# Shaping a minibinder against Hamiltosporidium glutathione peroxidase

The starting design is a helical minibinder of 86 residues that rests its second and third helices against glutathione peroxidase from Hamiltosporidium.

Target sequence: MDINSIYAFSAKDKKGRTIKFKDFHGKVLVIVNVASMCGLAAKTYQNLADILERYYEDGLRILLFPCIQFLNKDTANLVKIGEQVNEYSERFILFNKIDISGKNTHDLYKYLIEKSPVWFKGVALSNFTKFLVDKDGKILHRYAANEYIKVDDIRLMEALSQTQKYNSV

Starting binder sequence: MTKEERKERYDALLAAFRAQGEAKREEFRQALAAGRPEEEVDLEIAEFAERFNETHTPIVDASGLDDEDRNLLYVEIESILLAVGR

The two are predicted to dock like this:
């Protein structure tokens, strides 16, 4: 129904099972394209783990999408990637690898790029770019790869406190 | 290049990128303060960001820096451009 949200899409998890994003309705999402061989990885995973463990019970979920387009020789060993991220938190949701640029860009990332605020459209993605998505599946904000999400980030806090309109009338 | 020459090259590119970004950020801020429609300015920001990437990615590619330093510059470009729109 809501074609202007992420809920129209799905992606394969690390085991190849289809995960429908509509099943995240009512959750706040942080969507991150990740790479195992980037110097930003350790600090990024620690930051994301800190907020995930802090707000998991408040409805925060973090979706990780491995992308090898920036690493010519990355073999995308999902077991190794899963072991790496699990050192920081077992609550990350790790998906199968995807493309985030070019002809074969995954539909979720086509949507994230096209439907985010207009000023984001001209800004190229990096490894560890982050998208904040509200409880209705709408894109709220984009964080640069070297930008970390503070525990008291105002956009995160506003998203977590969001009340479903249909329940409050 | 020596270690010192690489650092100088990196710092010079980053300083130039930051200076260009801040100049446009101030220009867009002034346009909004002067009452230009937000939707119009947002489109101009998006166009600026796209051209900035097109202009500067080849400069980073041809810089002579190693992969790690080039990747850090691409990340800094993202950070600069997202700040322009804020």

All structures and outcomes here come from computation, not from laboratory measurement.

On binder helix 2, Asp42, Ile45 and Ala46 gather around the target's Trp119, while Ala49 and Asn53 meet the target's Gly122. On helix 3, Val75, Leu81 and Leu82 provide nonpolar packing around Glu78, which forms hydrogen bonds and a salt bridge. The binder ends in Arg86, paired with the target's Glu147. Each mutant alters the baseline, meaning the best binder so far.

1. Would tyrosine in place of both Asp42 and Gly85 change how the binder holds the target? Yes, it is predicted to bind far more weakly. In the baseline, Asp42 lies against the target's Trp119, and Gly85, in the final loop, grazes the same residue. The mutant cannot be placed reliably, perhaps because two added rings crowd the tryptophan. Neither is kept.

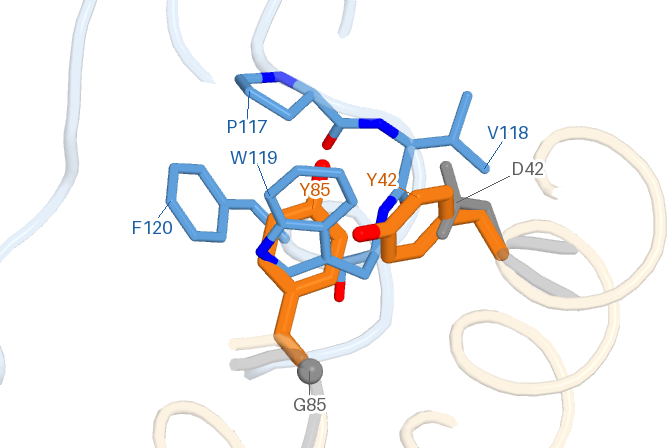
Tyrosine in place of Asp42 and Gly85, overlaid on the earlier pose beside target Pro117 to Phe120, with old side chains gray, new ones orange and target residues blue. Throughout, dashed lines are the polar contacts of just the one model drawn; the text goes by what most predictions agree on, which may be fewer bonds.

2. Does the mutant with valine in place of Asp42 and leucine in place of Val75 improve binding? No, a large regression is predicted, and the baseline stands. Val75 normally fits against the target's Leu40, Ala145 and Asn146. Leucine may be too long there, or valine may suit the target's Trp119 less well than aspartate, but no dependable pose emerges to decide between them.

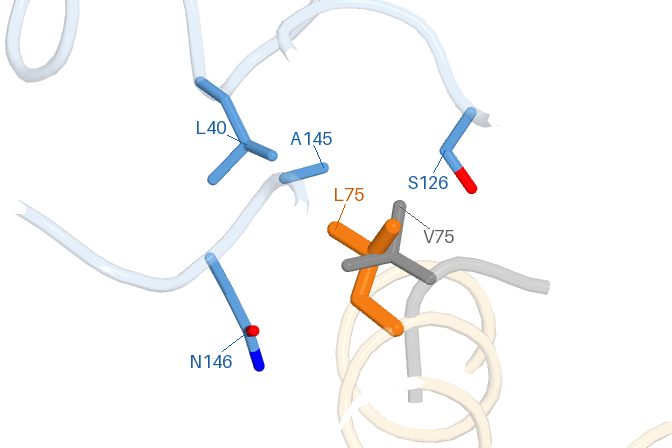
Leucine in place of Val75, near target Leu40, Ser126, Ala145 and Asn146.

3. Should we expect leucine in place of Ala46 and glutamine in place of Glu50 to boost binding? No, expect a decline, so both are dropped. Ala46 tucks its methyl group against the target's Val118 and Trp119, whereas Glu50 only brushes the target's Gly122. Leucine may need more room than is available, although the mutant's placement is uncertain.

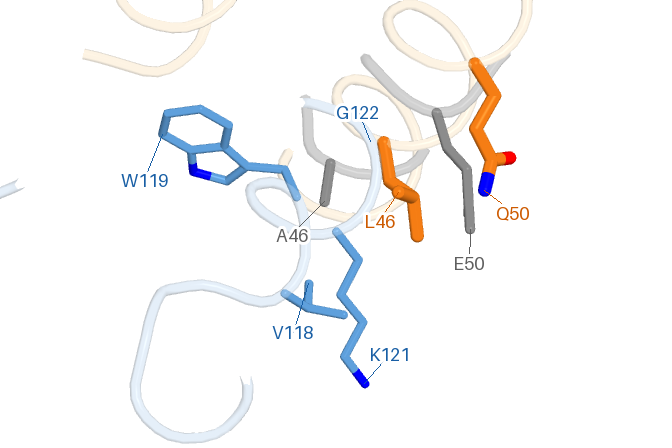
Leucine in place of Ala46 and glutamine in place of Glu50, with target Val118, Trp119, Lys121 and Gly122.

4. Would aspartate in place of Asn53 and arginine in place of Ser79 make any difference? Yes, modelled binding is much weaker, and the baseline stays. Asn53 hydrogen-bonds to the backbone of the target's Gly122, and aspartate lacks its amide donor. Arginine adds bulk and charge where helix 3 skims the target's Ala144 and Asn146. Either could explain why no convincing arrangement is found.

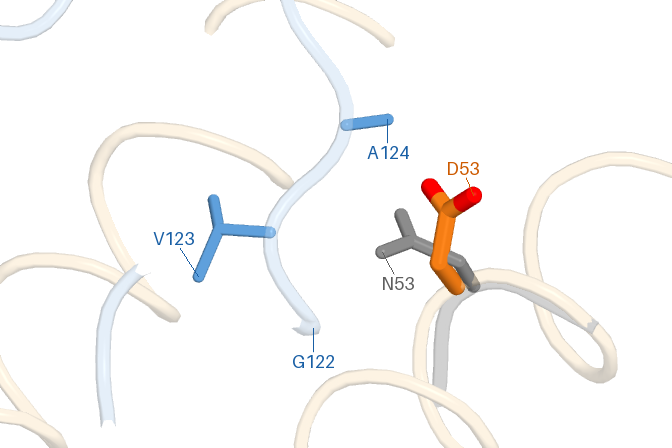
Aspartate in place of Asn53, overlaid on the earlier pose beside target Gly122, Val123 and Ala124.

5. Is aspartate in place of Leu43, with alanine in place of Leu82, an improvement? No, computed binding falls sharply, and both are discarded. Leu43, on helix 2, hardly reaches the target's Val118, but Leu82 covers the target's Phe120, Val123, Arg142 and Ala144. The mutant has no trustworthy pose. Alanine plausibly leaves that patch unfilled, though the new charge at position 43 could also hurt.

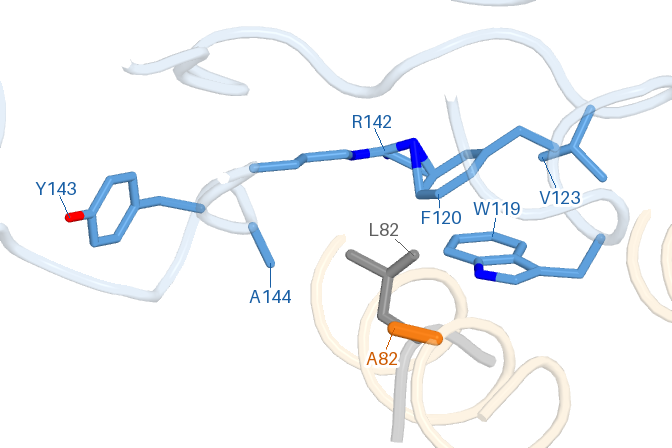
Alanine in place of Leu82, facing target residues including Phe120, Val123, Arg142 and Ala144.

6. Is a boost likely from aspartate in place of Glu78 and valine in place of Ser79? No, expect a steep decline, leaving the baseline unchanged. Glu78 forms a salt bridge with the target's Arg142 and hydrogen-bonds to the target's Ser126, Thr129 and Ala145 backbone. Aspartate keeps the charge but may be too short for these partners, while valine removes the neighboring hydroxyl. How this mutant would sit remains unresolved.

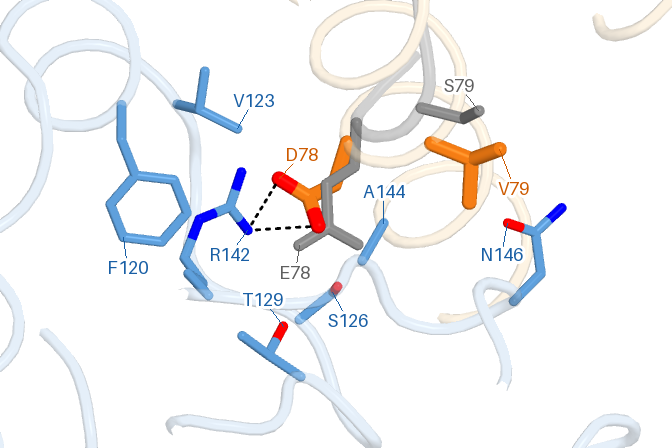
Aspartate in place of Glu78 and valine in place of Ser79, with target residues including Ser126, Thr129, Arg142 and Asn146.

7. Would asparagine in place of Ala49 and aspartate in place of Asn71 alter binding? Yes, it is predicted to be stronger, and this mutant becomes the baseline. Ala49 simply rests on the target's Gly122. Asn49 keeps that contact, reaches the target's Val123 and hydrogen-bonds to the backbone of the target's Trp119. An amide suits exposed backbone and seems the likelier cause, since binder position 71, on helix 3, makes no lasting contact in either design. The two effects are not separated, however.

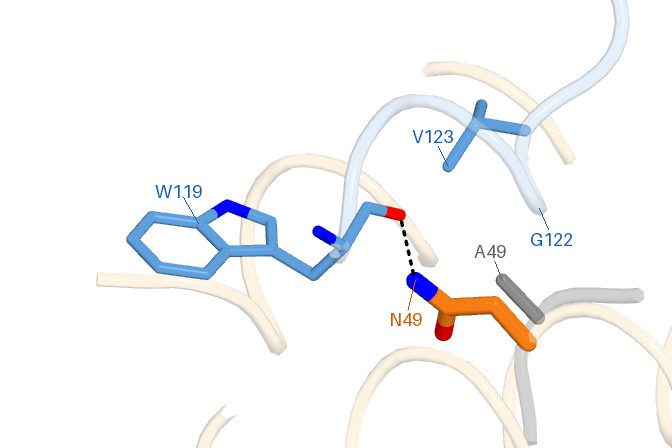
Asparagine in place of Ala49, beside target Trp119, Gly122 and Val123.

8. Does glycine in place of Glu50, with threonine in place of Ser79, represent an improvement? No, the prediction is a regression, and neither is retained. Thr79 turns a glancing contact into a hydrogen bond with the target's Asn146, while position 50 still only grazes the target's Gly122. These contacts do not explain the loss, though glycine's flexibility may destabilize helix 2.

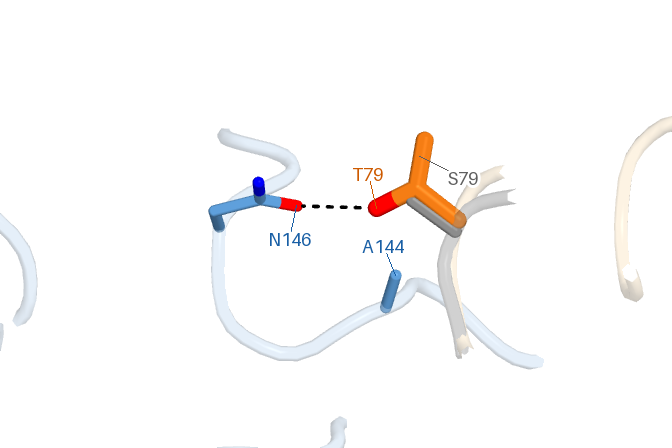
Threonine in place of Ser79, beside target Ala144 and Asn146.

9. Should we expect alanine in place of both Asn49 and Leu82 to strengthen binding? No, expect a large drop, so the baseline holds. The substitutions remove the amide bonded to the target's Trp119 backbone and most of the side chain lying on the target's Phe120 and Val123. Weakening both helices' contacts at once may be why no reliable complex emerges.

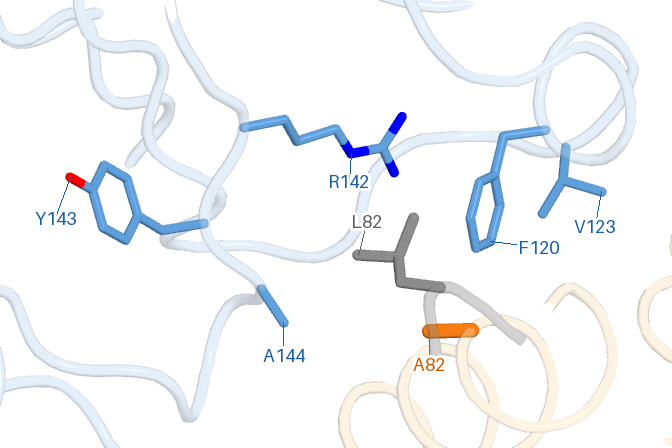
Alanine in place of Leu82, with target Phe120, Val123 and Arg142 to Ala144.

10. Would methionine in place of Ile45 and serine in place of Leu82 leave binding any different? Yes, it is computed to be stronger, and both enter the baseline. Met45 lies against the target's Trp119, as isoleucine does. Ser82 gives up much of leucine's packing but still touches the target's Phe120 and adds a hydrogen bond to the target's Glu147, which alanine's side chain cannot offer. Elsewhere, the Arg86 backbone gains a hydrogen bond to the target's Arg155, while Asn49 and Glu78 lose touch with the target's Val123. The new polar contacts may outweigh the lost packing, and methionine may also contribute.

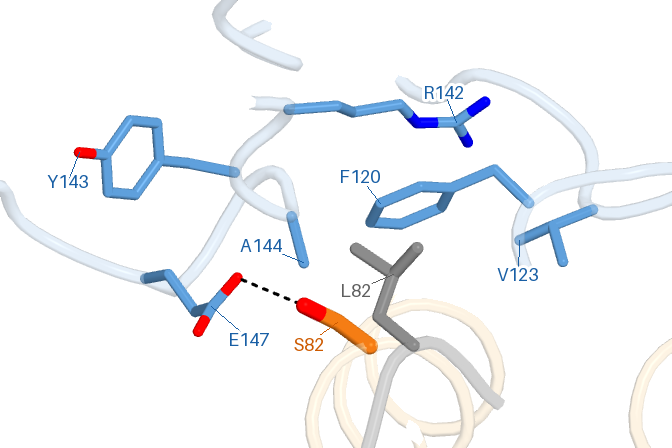
Serine in place of Leu82, among target residues including Phe120, Val123, Arg142 and Glu147.

11. Is the mutant with valine in place of Met45 and glutamine in place of Val75 an improvement? No, it is a major predicted regression and is set aside. Valine may fall short of the target's Trp119, and glutamine puts a longer, polar group where Val75 meets the target's Ala145 and Asn146. Without a credible pose, both explanations are tentative.

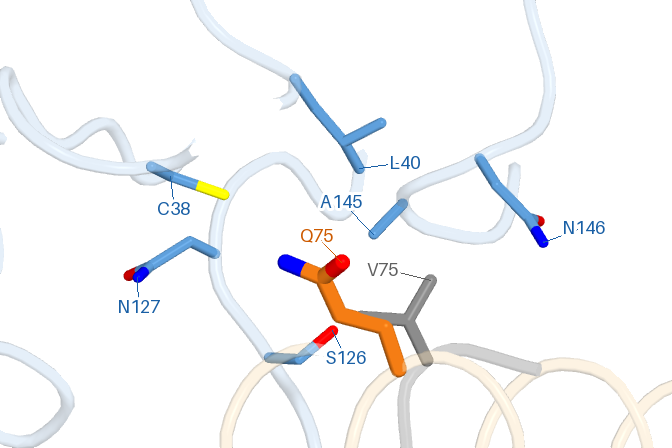
Glutamine in place of Val75, near target residues including Leu40, Ala145 and Asn146.

12. Are glutamate in place of Lys3 and leucine in place of Ser82 likely to boost binding? No, expect a decline, so neither carries forward. Leucine recovers its broad packing, but the hydrogen bond to the target's Glu147 disappears, and Arg86 loses contact with the target's Trp119 and Arg155. Position 3, on helix 1, has no persistent target contact either way. This suggests that serine is preferable at 82, although the charge reversal could play a part.

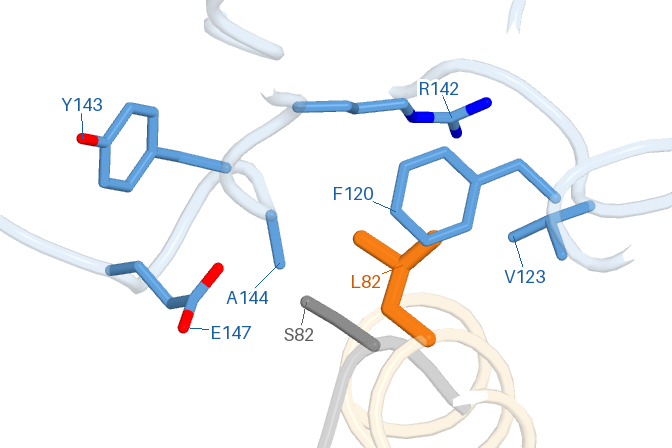
Leucine in place of Ser82, with target residues including Phe120, Val123, Ala144 and Glu147.

13. Would tryptophan in place of both Glu50 and Asp71 affect binding? Yes, it is predicted to be far weaker, and the baseline remains. In that baseline, Glu50 skims the target's Lys121, and the binder's Asp71 now rests against the target's Leu71. Two bulky rings may not fit these edges, or the lost negative charges may matter, but the mutant's position is too uncertain to tell.

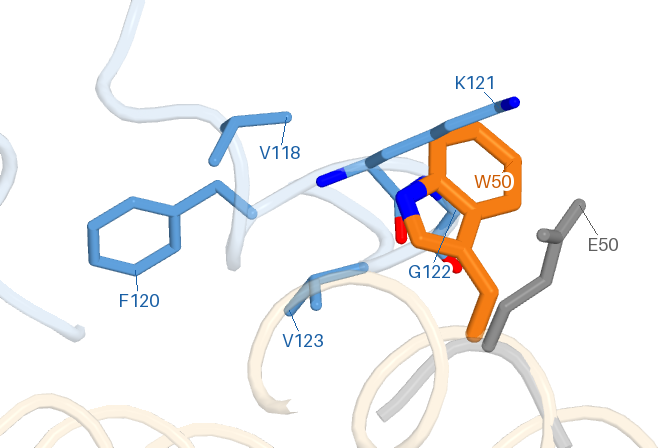
Tryptophan in place of Glu50, overlaid on the earlier pose near target Val118 and Phe120 to Val123.

14. Does valine in place of Asp42, with serine in place of Asn53, improve binding? No, modelled binding regresses severely, and both are rejected. Val42 keeps contact with the target's Trp119 and adds the target's Val118, but the shorter Ser53 loses the hydrogen bond to the target's Gly122 backbone. Among other shifts, Ser82 loses its bond to the target's Glu147. The extra nonpolar contact apparently cannot compensate.

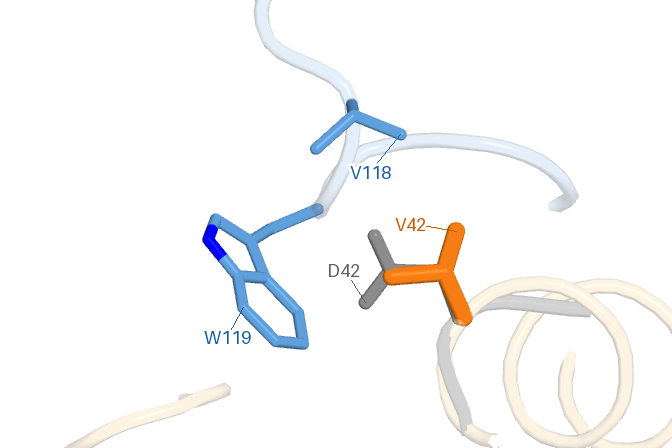
Valine in place of Asp42 beside target Val118 and Trp119, with the old binder overlaid on the new pose.

15. Should we expect a boost from tyrosine in place of Asp42 and asparagine in place of Ser79? No, expect a sharp decline, so the baseline is retained. Tyrosine may crowd the target's Trp119, which Asp42 lies against, and asparagine enlarges a residue that lightly touches the target's Ala144, Asn146 and Glu147. No clear binding arrangement emerges to assign the blame.

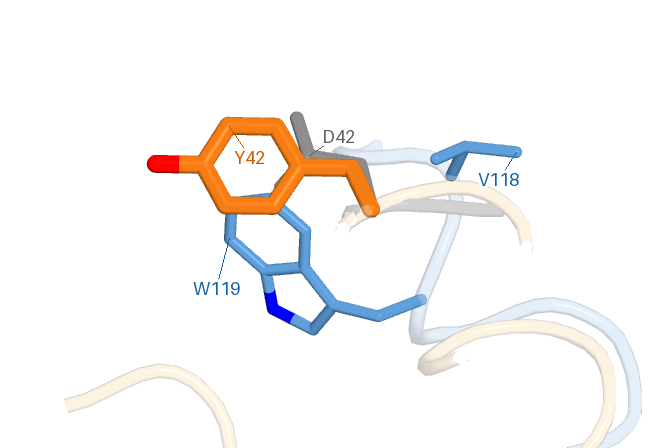
Tyrosine in place of Asp42, overlaid on the earlier pose beside target Val118 and Trp119.

16. Would alanine in place of Pro58 and asparagine in place of Glu76 change binding? Yes, it is predicted to be stronger, and both are kept. Position 58 makes no stable target contact, and position 76, on helix 3, only brushes the target's Asn146 before and after. The contacts leave the gain unexplained, but replacing proline, which interrupts helical hydrogen bonding, may steady helix 2.

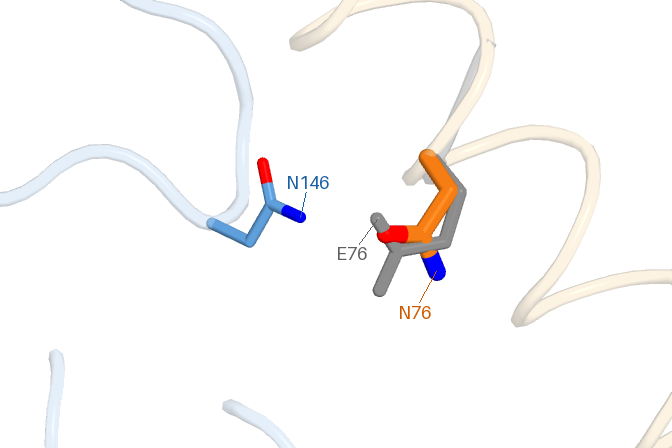
Asparagine in place of Glu76, beside target Asn146.

This last mutant is the best design overall, with a confidently modelled interface and far better predicted binding than the start. It carries Met45, Asn49, Ala58, Asp71, Asn76 and Ser82.

Final binder sequence: MTKEERKERYDALLAAFRAQGEAKREEFRQALAAGRPEEEVDLEMAEFNERFNETHTAIVDASGLDDEDRDLLYVNIESILSAVGR

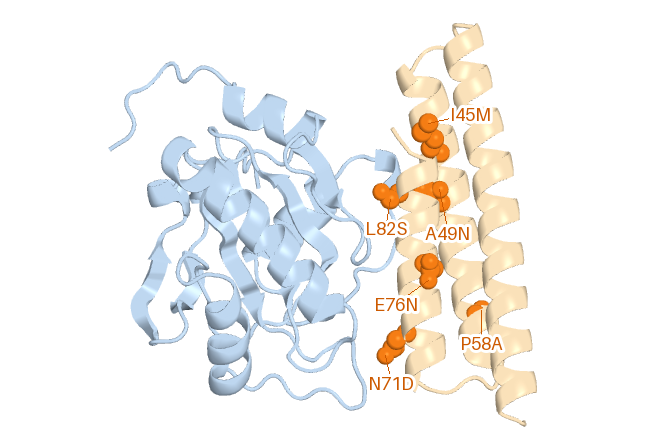
The whole final complex, with the target pale blue, the binder pale orange and side chains that differ from the start shown as orange spheres.

On binder helix 2, the predictions favor a close fit around the target's Val118 and Trp119, with compact aspartate at 42, a long nonpolar residue such as methionine at 45 and small alanine at 46. Asparagines at 49 and 53 supply amides that bond to the target's backbone at Trp119 and Gly122.

On helix 3, they favor glutamate at 78, long enough to reach the target's Ser126, Thr129 and Arg142, flanked by nonpolar Val75 and Leu81. Serines at 79 and 82 offer small hydroxyl groups to the target's Asn146 and Glu147, respectively. Beyond the helix, Arg86 lies on the target's Trp119 and bonds through its backbone to the target's Arg155.

The predictions disfavor added aromatic bulk at binder positions 42, 50, 71 and 85, shorter side chains at 53 and 78, longer ones at 46 and 75, alanine at 82, and possibly glycine or proline within helix 2. Because the substitutions come in pairs, each preference is an inference. Together they point to steady helices and modest side chains that reach the target's polar groups without crowding it.